User: A helical tyrosine of CowN, the N(2)-fixation sustaining protein of Azorhizobium caulinodans, sits among aliphatic side chains of an antibody Fv.

Target: MRASPTPWLSRAEPYCQRESPMNLLTTTPAGDRYVTFNGIDFEGNMARVLAHLRRYIDDPRTGNAFWDRFKARLAAAESGGNAFQDKLLLLHSHVYYMGDLFEDQEDEAALADLRKLEEECF

Starting Fv: VH: EVQLVQSGAEVKKPGSSVKVSCKASGGTSRDLYSSWVRQAPGQGLEWMGGIFLIFDLANYAQKFQGRVTITADESTSTAYMELSSLRSEDTAVYYCARLFEGEEIKISWGQGTLVTVSS VL: NFMLTQPHSVSESPGKTVTISCTRSSGSFRSYTGYWYQQRPGSAPTTVIYRATERQSGVPDRFSGSIDSSSNSASLTISGLKTEDEADYYCQSYDQSQQIQVFGGGTKLTVL

In silico complex, binder last:
Amino acid sequence: MRASPTPWLSRAEPYCQRESPMNLLTTTPAGDRYVTFNGIDFEGNMARVLAHLRRYIDDPRTGNAFWDRFKARLAAAESGGNAFQDKLLLLHSHVYYMGDLFEDQEDEAALADLRKLEEECF
Amino acid sequence: EVQLVQSGAEVKKPGSSVKVSCKASGGTSRDLYSSWVRQAPGQGLEWMGGIFLIFDLANYAQKFQGRVTITADESTSTAYMELSSLRSEDTAVYYCARLFEGEEIKISWGQGTLVTVSS
Amino acid sequence: NFMLTQPHSVSESPGKTVTISCTRSSGSFRSYTGYWYQQRPGSAPTTVIYRATERQSGVPDRFSGSIDSSSNSASLTISGLKTEDEADYYCQSYDQSQQIQVFGGGTKLTVL
């Protein structure tokens, strides 16, 4: 296994350094064609990372108070009128913490999906 | 570059409390975690606890549970540590060590705050 | 909880290489969780290595970190020793699920 702990952290301010896919996503809530226009599967990328994350944070052996707070924020985002955008922002603000958890669990598949999410959607 | 400035040295009596501040300045980096670490004279570094600023969620070393309170004010980029029921063995330099996410991860240390507890 | 054990002191001559060990007492040392700090006399600590192998910005490339799972340890290696490297060195790790941090006892490096 040769995964480096730094690649997913090297994007500390990708939002400020180039035109962000998130800026493109704010234009049309009813027509999600921006999500697929460039061949990027934003919802798929988010779903895969969330599925990995849920395996750990829903398990009492690896969950904790920090992730309980995250789950409350996720539930709020999913119940709101802008669920897609709110979830994307929530994941963006938690890239470091998710990476730290996946590295602690030595989960290379989760790290690869997290890297893909960061590179394509953030 | 983020710089951390801590509040000044304090002399305290046993049984009292002390509150030390740690203000961050000079950057746009995300403030991921603020940790408090102390060092008694001639001794090593000892972790006391820390706070995740995103959730205002503190966690503590078992040794200090019940005596330490760690808080933060995100609007001023300042973390605080309050230690109550002070004893002479609490005499130490108190450091903040804070984790920032910029283009790279950076762990910065404050200059330290000497707290002297004497009768 | 776990403990991190470091040698109390190490010494080596200028220009040589030294390795400072940090052994975890229970549970596995995770591949990315080794951290190293330098503290010169009278000064606050500074960060040398984060996440096992990454040098913090401004740290010379003669400093390197590693994790060895077979010995359950982290190591800090300093090549091309200079007199300004004389300091105390602390390793640190954490437990993600319990969100606790542990420091080693520190190692005094003397450059003779």
């Amino acid at each position: 296994m040769r995964a480096s702990p730094t690649p997913w952290l090297s994007r500390a301010e990708p939002y400020c350094q180039r035109e962000s896919p998130m800026n493109l996503l704010t234009t049309t809530p009813a027509g999600d064609r921006y999500v697929t226009f460039n061949g990027i599967d934003f919802e798929g990328n988010m779903a895969r990372v969330l599925a990995h994350l849920r395996r750990y944070i829903d398990d009492p052996r690896t969950g904790n108070a920090f992730w309980d707070r995250f789950k409350a924020r996720l539930a709020a985002a999913e119940s709101g009128g802008n669920a897609f955008q709110d979830k994307l922002l929530l994941l963006h603000s938690h890239v470091y913490y998710m990476g730290d958890l996946f590295e602690d669990q030595e989960d290379e598949a989760a790290l690869a999906d997290l890297r893909k999410l960061e590179e394509e959607c953030f | 570059e983020v710089q951390l400035v801590q509040s000044g040295a304090e002399v305290k009596k046993p049984g009292s409390s002390v509150k030390v501040s740690c203000k961050a300045s000079g950057g746009t980096s995300r403030d991921l975690y603020s940790s408090w670490v102390r060092q008694a004279p001639g001794q090593g570094l000892e972790w006391m606890g820390g706070i995740f600023l995103i959730f205002d969620l503190a966690n503590y070393a078992q040794k200090f549970q019940g005596r330490v309170t760690i808080t933060a004010d995100e609007s001023t980029s300042t973390a605080y540590m309050e230690l109550s029921s002070l004893r002479s063995e609490d005499t130490a330099v108190y450091y903040c060590a804070r984790l920032f996410e910029g283009e790279e991860i950076k762990i910065s240390w404050g200059q330290g705050t000497l707290v002297t507890v004497s009768s | 909880n776990f403990m991190l054990t470091q040698p109390h002191s190490v010494s080596e001559s200028p220009g040589k290489t030294v390795t400072i060990s940090c052994t975890r007492s229970s549970g596995s040392f995770r591949s990315y969780t080794g951290y190293w700090y330098q503290q010169r006399p009278g000064s606050a600590p500074t960060t040398v290595i984060y996440r096992a192998t990454e040098r913090q910005s401004g740290v010379p490339d003669r400093f390197s970190g590693s994790i060895d799972s077979s010995s359950n340890s982290a190591s800090l290696t300093i090549s091309g020793l200079k007199t300004e490297d004389e300091a105390d060195y602390y390793c640190q790790s954490y437990d993600q699920s319990q969100q606790i941090q542990v420091f080693g006892g520190g190692t005094k490096l003397t450059v003779l």

What surrounds that tyrosine?

Advisor: Every structure and outcome here is a model prediction, not an experimental result. H: and L: mark the binder's heavy and light chains, each numbered sequentially; unprefixed residues are the target's.

That tyrosine, Tyr96, meets H:Leu32, H:Leu99 and H:Ile105. Nearby, CDR-H2 covers Phe66, His94 and Tyr97, while the light chain faces acidic Asp100, Glu103, Asp104 and Glu106.

User: Tell me plainly whether H:Leu32Ser/L:Gln96Asn/L:Ser97Pro helps or harms binding.

Advisor: It harms predicted binding. H:Ser32 gives up leucine's packing on Tyr96 and Tyr97 and its backbone hydrogen bond to Tyr97. In a different pose, L:Asn96 loses the bond to Asn64, and L:Pro97 meets Phe66 and Trp67 instead of Thr62. No single mutation can be blamed.

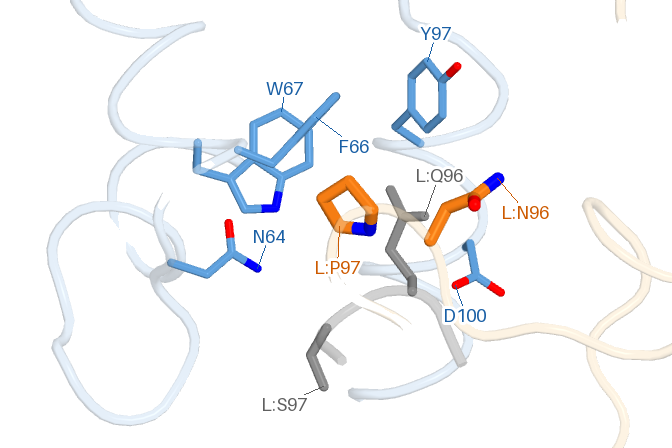
L:Gln96Asn/L:Ser97Pro near Phe66, Trp67 and Asp100, with old side chains gray, new ones orange and target residues blue. In every panel, a dashed line is a polar contact in that particular model; the text follows the consensus of the predictions, so the two can differ.

User: How does H:Leu32Trp compare with the parent sequence?

Advisor: It is predicted to underperform badly. No reliable pose emerges, so the new contacts are unknown. The indole may be too bulky for leucine's place against Tyr96 and Tyr97.

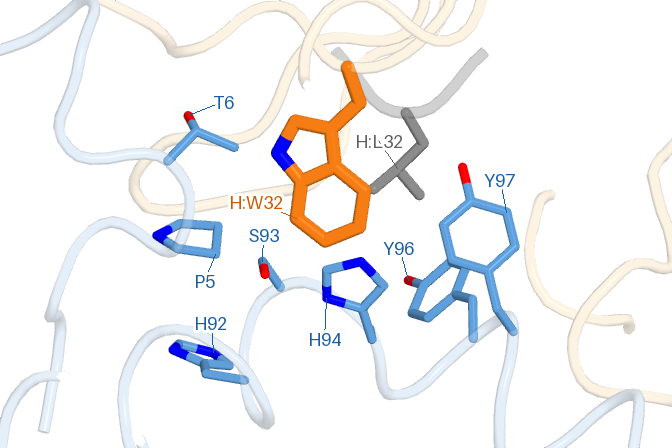
H:Leu32Trp with Ser93, Tyr96 and Tyr97.

User: Does L:Tyr94Asn reduce affinity?

Advisor: No, predicted affinity stays about level. The tyrosine's hydrogen bond and packing with Asp100 disappear, but the shifted pose adds a backbone bond from H:Glu101 to Arg11, which may compensate. The starting design remains the parent sequence.

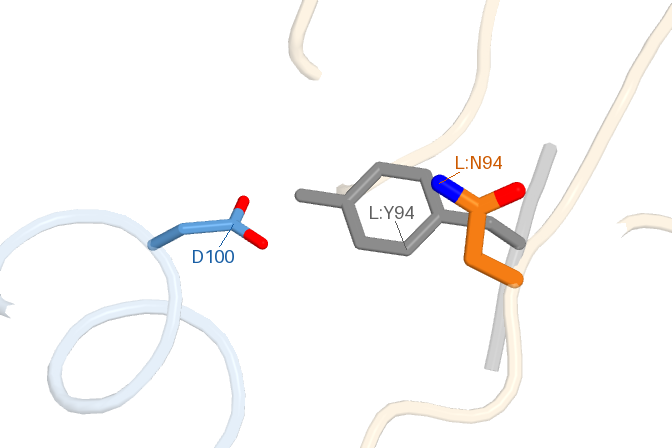
L:Tyr94Asn beside Asp100.

User: Does L:Ser31Gly help or harm?

Advisor: It helps predicted binding and is carried forward. Serine's hydrogen bonds to Glu106 go, and glycine only grazes Glu103 and Asp104, so local contacts don't explain the gain. A more flexible loop may permit the shift that brings L:Arg51 against Tyr96.

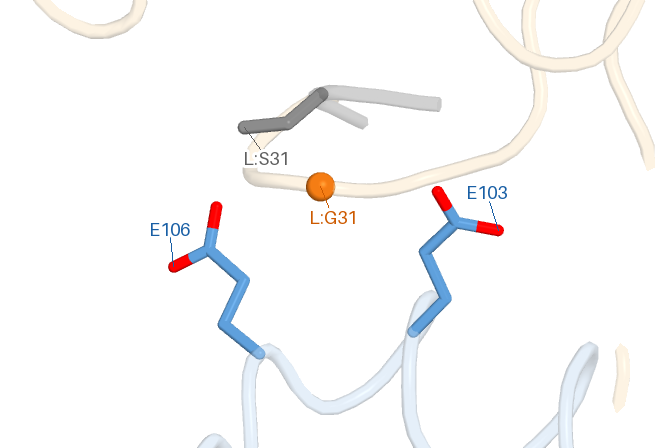
L:Ser31Gly near Glu103 and Glu106.

User: Evaluate H:Arg30Ile/L:Arg30Gly/L:Ser97Lys against the new parent sequence.

Advisor: It is expected to roughly match it, and isn't kept. H:Ile30 trades a bond to the His92 backbone for packing on Leu9, and L:Gly30 largely releases Glu106. L:Lys97 reaches beyond Thr62 to hydrogen-bond with the backbone of Pro60 and Gly63. Gains and losses may cancel.

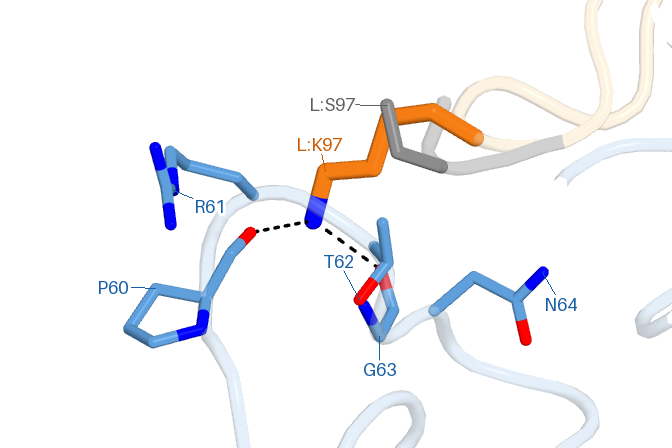
L:Ser97Lys beside the loop from Pro60 to Asn64.

User: Does H:Leu32Phe lower affinity?

Advisor: Yes, it lowers predicted affinity. The ring rests on Ser93 instead of Tyr96 and Tyr97, and H:Leu99 also leaves Tyr96. Together with the tryptophan step, this suggests that leucine's shape matters more than hydrophobicity alone.

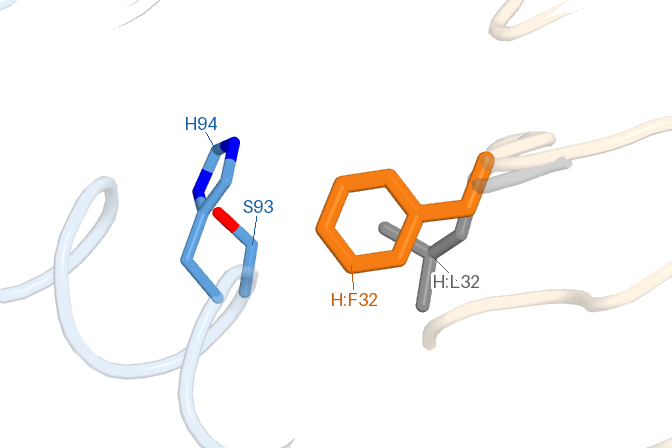
H:Leu32Phe near Ser93 and His94.

User: Is H:Phe55Tyr a help or a harm?

Advisor: A help to modelled binding, so it joins the parent sequence. The ring loses Phe70 but stays against Phe66, Arg69, Arg73 and His94, and the backbone bond to Arg69 survives. A new hydrogen bond to His94 plausibly explains the gain: the hydroxyl finds a polar partner while most aromatic packing remains.

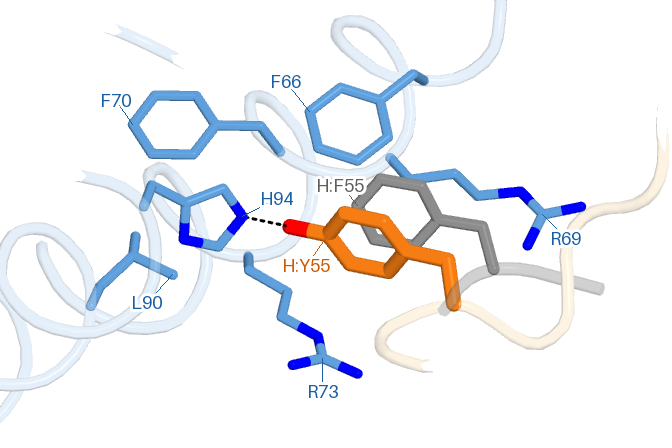
H:Phe55Tyr among Phe66, Arg69, Arg73 and His94.

User: How does H:Ile54Trp measure up?

Advisor: It probably underperforms the parent sequence, though the prediction is uncertain. Isoleucine lies against Phe66 and Tyr97, whereas tryptophan moves to Arg73, Leu90, Ser93 and His94 in a different pose. Accommodating the larger ring may disturb the fit.

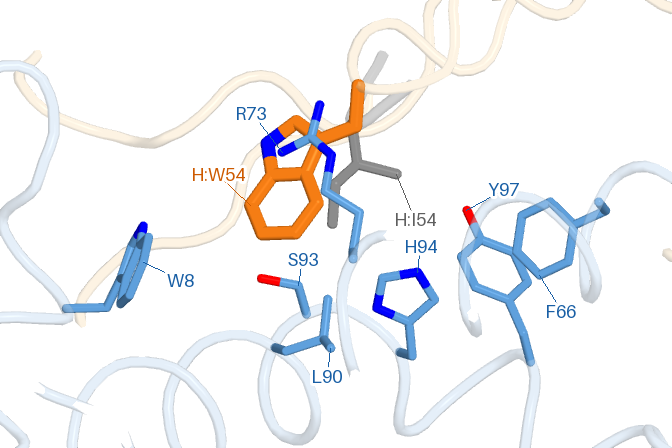
H:Ile54Trp with Phe66, Arg73, Leu90 and His94.

User: Does H:Gly102Val weaken binding?

Advisor: No, computed binding is about unchanged, and glycine stays. Where glycine has no lasting contact, valine makes a backbone bond to Arg11. That may be offset by H:Ile54 leaving Phe66 and Tyr97, and by L:Gln96 losing its bond to Asn64.

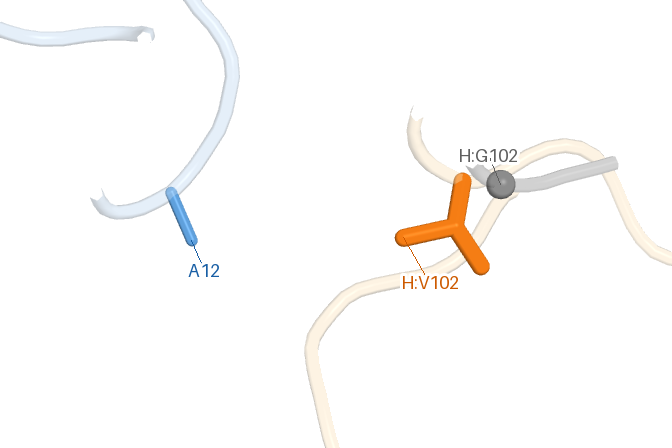
H:Gly102Val near Ala12.

User: Tell me whether H:Arg30His helps or harms.

Advisor: It harms predicted binding. Arginine only brushes His92 and Ser93, while histidine engages Pro5, Pro7 and Arg11. As the pose shifts, H:Leu32 loses its Tyr96 packing and its bond to Tyr97. The N-terminal contacts seem a poor exchange for those central ones.

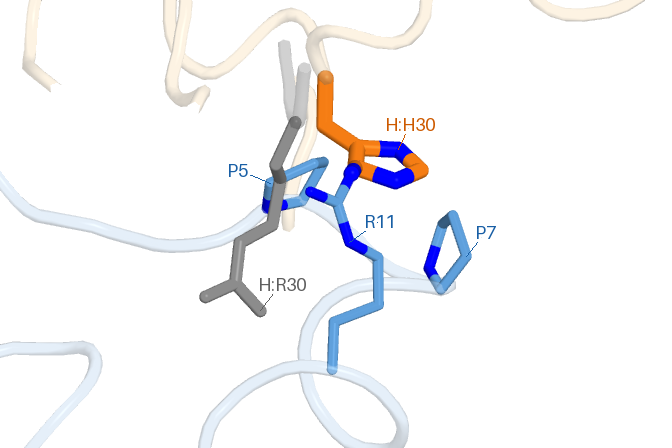
H:Arg30His with Pro5, Pro7 and Arg11.

User: Evaluate H:Ile105Tyr/L:Arg30Tyr/L:Arg51Trp.

Advisor: It is predicted to fall far below the parent sequence, with no trustworthy pose. Beforehand, H:Ile105 and L:Arg51 lie against Tyr96, L:Arg51 forms a salt bridge with Asp100, and L:Arg30 pairs with Asp104 and Glu106. Large neutral rings remove that charge pairing and may crowd Tyr96, but their effects can't be separated.

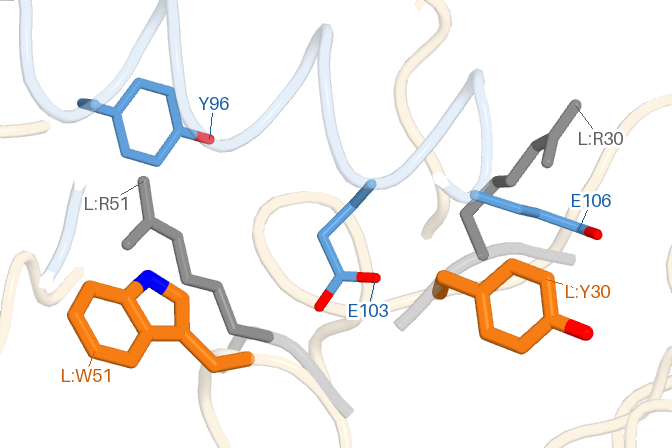
L:Arg30Tyr/L:Arg51Trp with Tyr96, Glu103 and Glu106.

User: Does L:Tyr32Gly/L:Gln96Asn/L:Ser97Lys reduce affinity?

Advisor: No, it raises predicted affinity, and all three are carried forward. L:Gly32 sheds the ring that lay on Glu103. L:Asn96 releases Leu101 but keeps Asp104 and the backbone bond to Asn64. L:Lys97 exchanges Thr62 for Arg61 and bonds to the backbone of Pro60 and Gly63, whose carbonyls suit its amine. L:Tyr35 also gains a hydrogen bond to Tyr96. The asparagine and lysine each appear in earlier steps that bring no gain, so credit belongs to the combination.

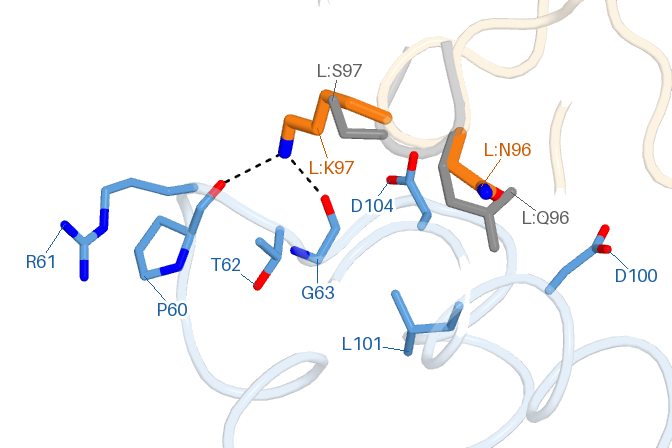
L:Gln96Asn/L:Ser97Lys near Pro60, Arg61, Gly63 and Asp104.

User: Does L:Arg30Leu help or harm?

Advisor: Neither, really, in the prediction, so it isn't adopted. Leucine still touches Glu106 but loses arginine's hydrogen bond to the Asp104 backbone. Positive charge seems dispensable here, although new heavy-chain bonds to Ser10 may mask a cost.

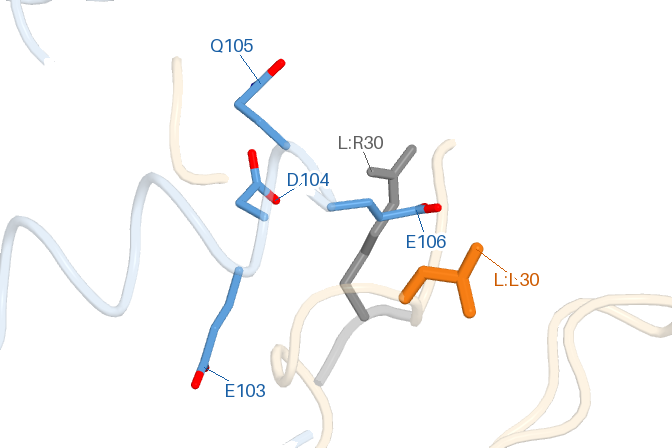
L:Arg30Leu beside Asp104 and Glu106.

User: How does H:Glu101Leu/H:Ile105Trp/L:Lys97Leu compare with the parent sequence?

Advisor: It is expected to do far worse. H:Leu101 removes a like-charge approach to Glu118 and touches Ala12. H:Trp105 keeps Tyr96 while adding Leu9 and Ser10. However, L:Leu97 cannot make lysine's bonds to the loop, H:Tyr55 loses its His94 packing, and L:Arg51 loses its bond to the Tyr96 backbone. Those losses may dominate, though no mutation is isolated.

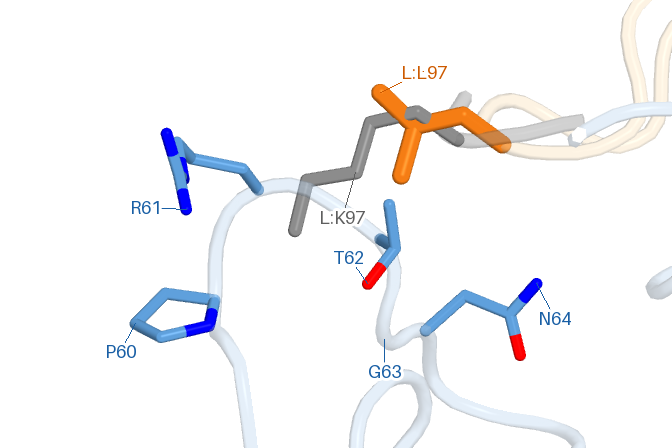
L:Lys97Leu near Pro60, Thr62 and Gly63.

User: Does H:Glu101Val alone reduce affinity?

Advisor: Yes, modelled affinity falls. Replacing an acid near Glu118 with valine against Tyr96 looks attractive, but L:Arg51 loses its bond to the Tyr96 backbone and L:Tyr94 its bond to Asp100. Disturbing that neighborhood may outweigh the relief from repulsion.

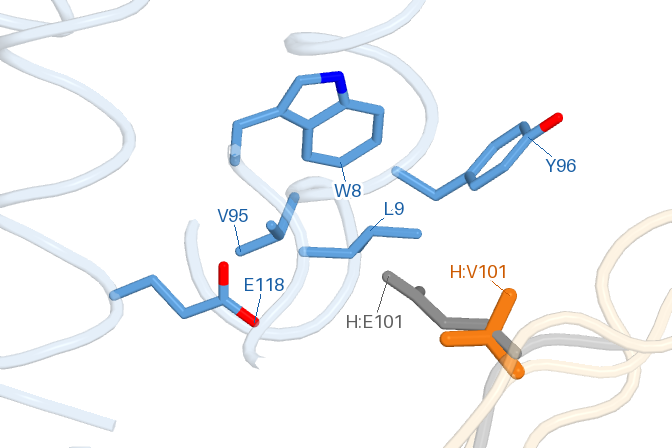
H:Glu101Val with Tyr96 and Glu118.

User: Is H:Arg30Ile/L:Thr33Ser/L:Gln99Leu helpful or harmful?

Advisor: Neither, by prediction, and the parent sequence stands. H:Ile30 leaves Ser93, and L:Ser33 skims Asp104 just as threonine does. L:Leu99 sits more firmly on Asn64 and Phe66 than glutamine, perhaps balancing the loss of H:Tyr55 packing on His94.

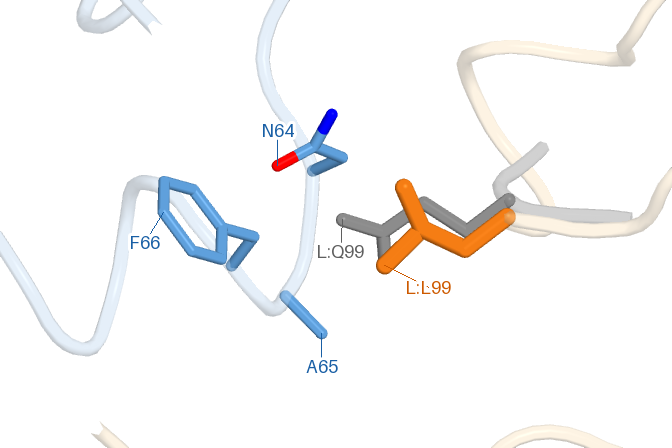
L:Gln99Leu beside Asn64, Ala65 and Phe66.

User: Evaluate L:Arg30Gly on its own.

Advisor: It is predicted to roughly equal the parent sequence, which is retained. Arginine's hold on Asp104 and Glu106 dwindles to glancing contact, while the shifted heavy chain picks up Ala3, Trp8 and Leu9. As with leucine, the arginine appears replaceable.

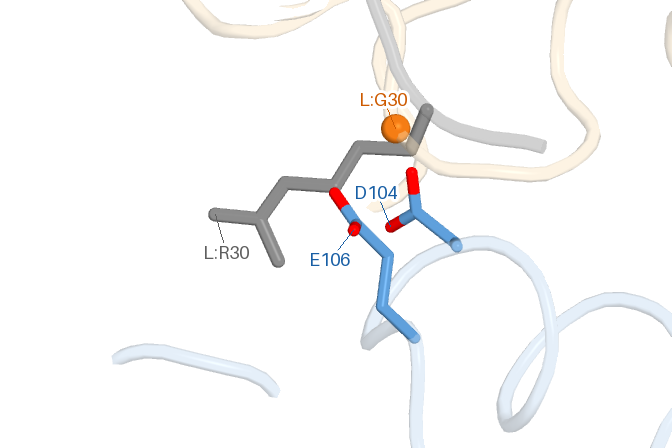
L:Arg30Gly near Asp104 and Glu106.

User: Does H:Phe52Trp/H:Tyr55Glu/L:Tyr94Asp weaken binding?

Advisor: Yes, it weakens predicted binding. H:Trp52 keeps Phe66 and Tyr97. H:Glu55 gains a salt bridge with Arg73 and still bonds to His94, but lacks the ring's packing on Phe70 and His94. L:Asp94 loses contact with Asp100, which may repel it. Lost packing or added charge could be responsible; this step doesn't separate them.

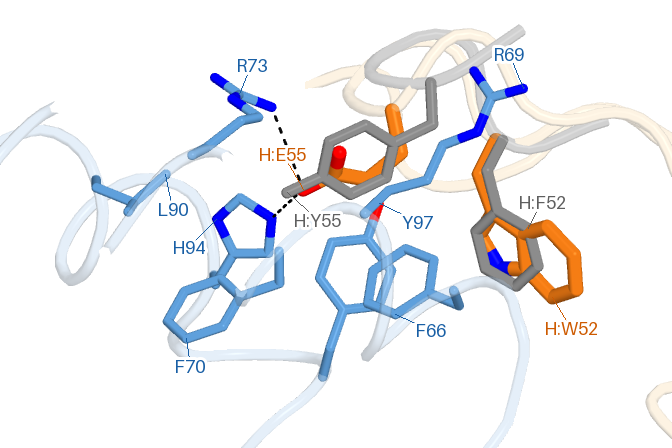
H:Phe52Trp/H:Tyr55Glu among Phe66, Arg73, His94 and Tyr97.

User: Which design is best overall?

Advisor: The one carrying H:Phe55Tyr/L:Ser31Gly/L:Tyr32Gly/L:Gln96Asn/L:Ser97Lys. It is predicted to be far better than the start, with a confidently modelled interface.

Final Fv: VH: EVQLVQSGAEVKKPGSSVKVSCKASGGTSRDLYSSWVRQAPGQGLEWMGGIFLIYDLANYAQKFQGRVTITADESTSTAYMELSSLRSEDTAVYYCARLFEGEEIKISWGQGTLVTVSS VL: NFMLTQPHSVSESPGKTVTISCTRSSGSFRGGTGYWYQQRPGSAPTTVIYRATERQSGVPDRFSGSIDSSSNSASLTISGLKTEDEADYYCQSYDNKQQIQVFGGGTKLTVL

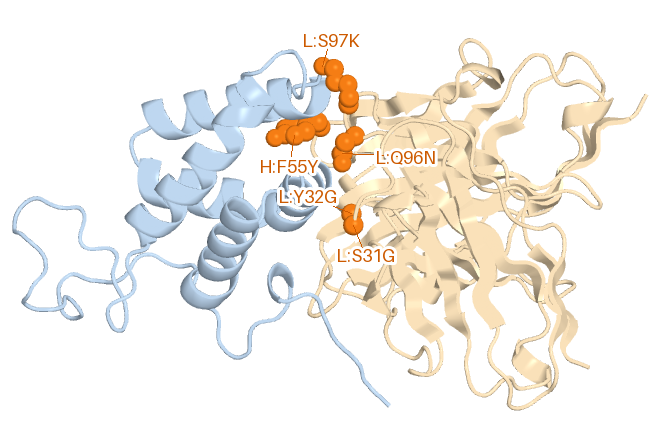
The whole final complex, with the target pale blue, the binder pale orange and side chains that differ from the start as orange spheres.

User: What does this target want from a binder?

Advisor: The predictions favor aliphatic side chains around Tyr96: H:Leu99, H:Ile105 and, with the clearest evidence, H:Leu32, which also holds Tyr97. Phe66 is covered by aromatics, H:Phe52 and H:Tyr55, with the tyrosine bonding to His94.

On the light chain, the favored design pairs L:Arg51 with Asp100, combines L:Gly31 and L:Gly32 beside the acidic helix, and engages the Pro60 to Asn64 loop through L:Asn96 and L:Lys97. Of these, only L:Gly31 is tested alone. L:Arg30 tolerates leucine or glycine.

The predictions argue against aromatics replacing H:Leu32, histidine replacing H:Arg30, valine replacing H:Glu101 and probably tryptophan replacing H:Ile54. Large rings in place of H:Ile105 are suspect, though seen only in combinations. Avoid gaining contacts on the target's N-terminal stretch at the expense of those on Tyr96 and Tyr97.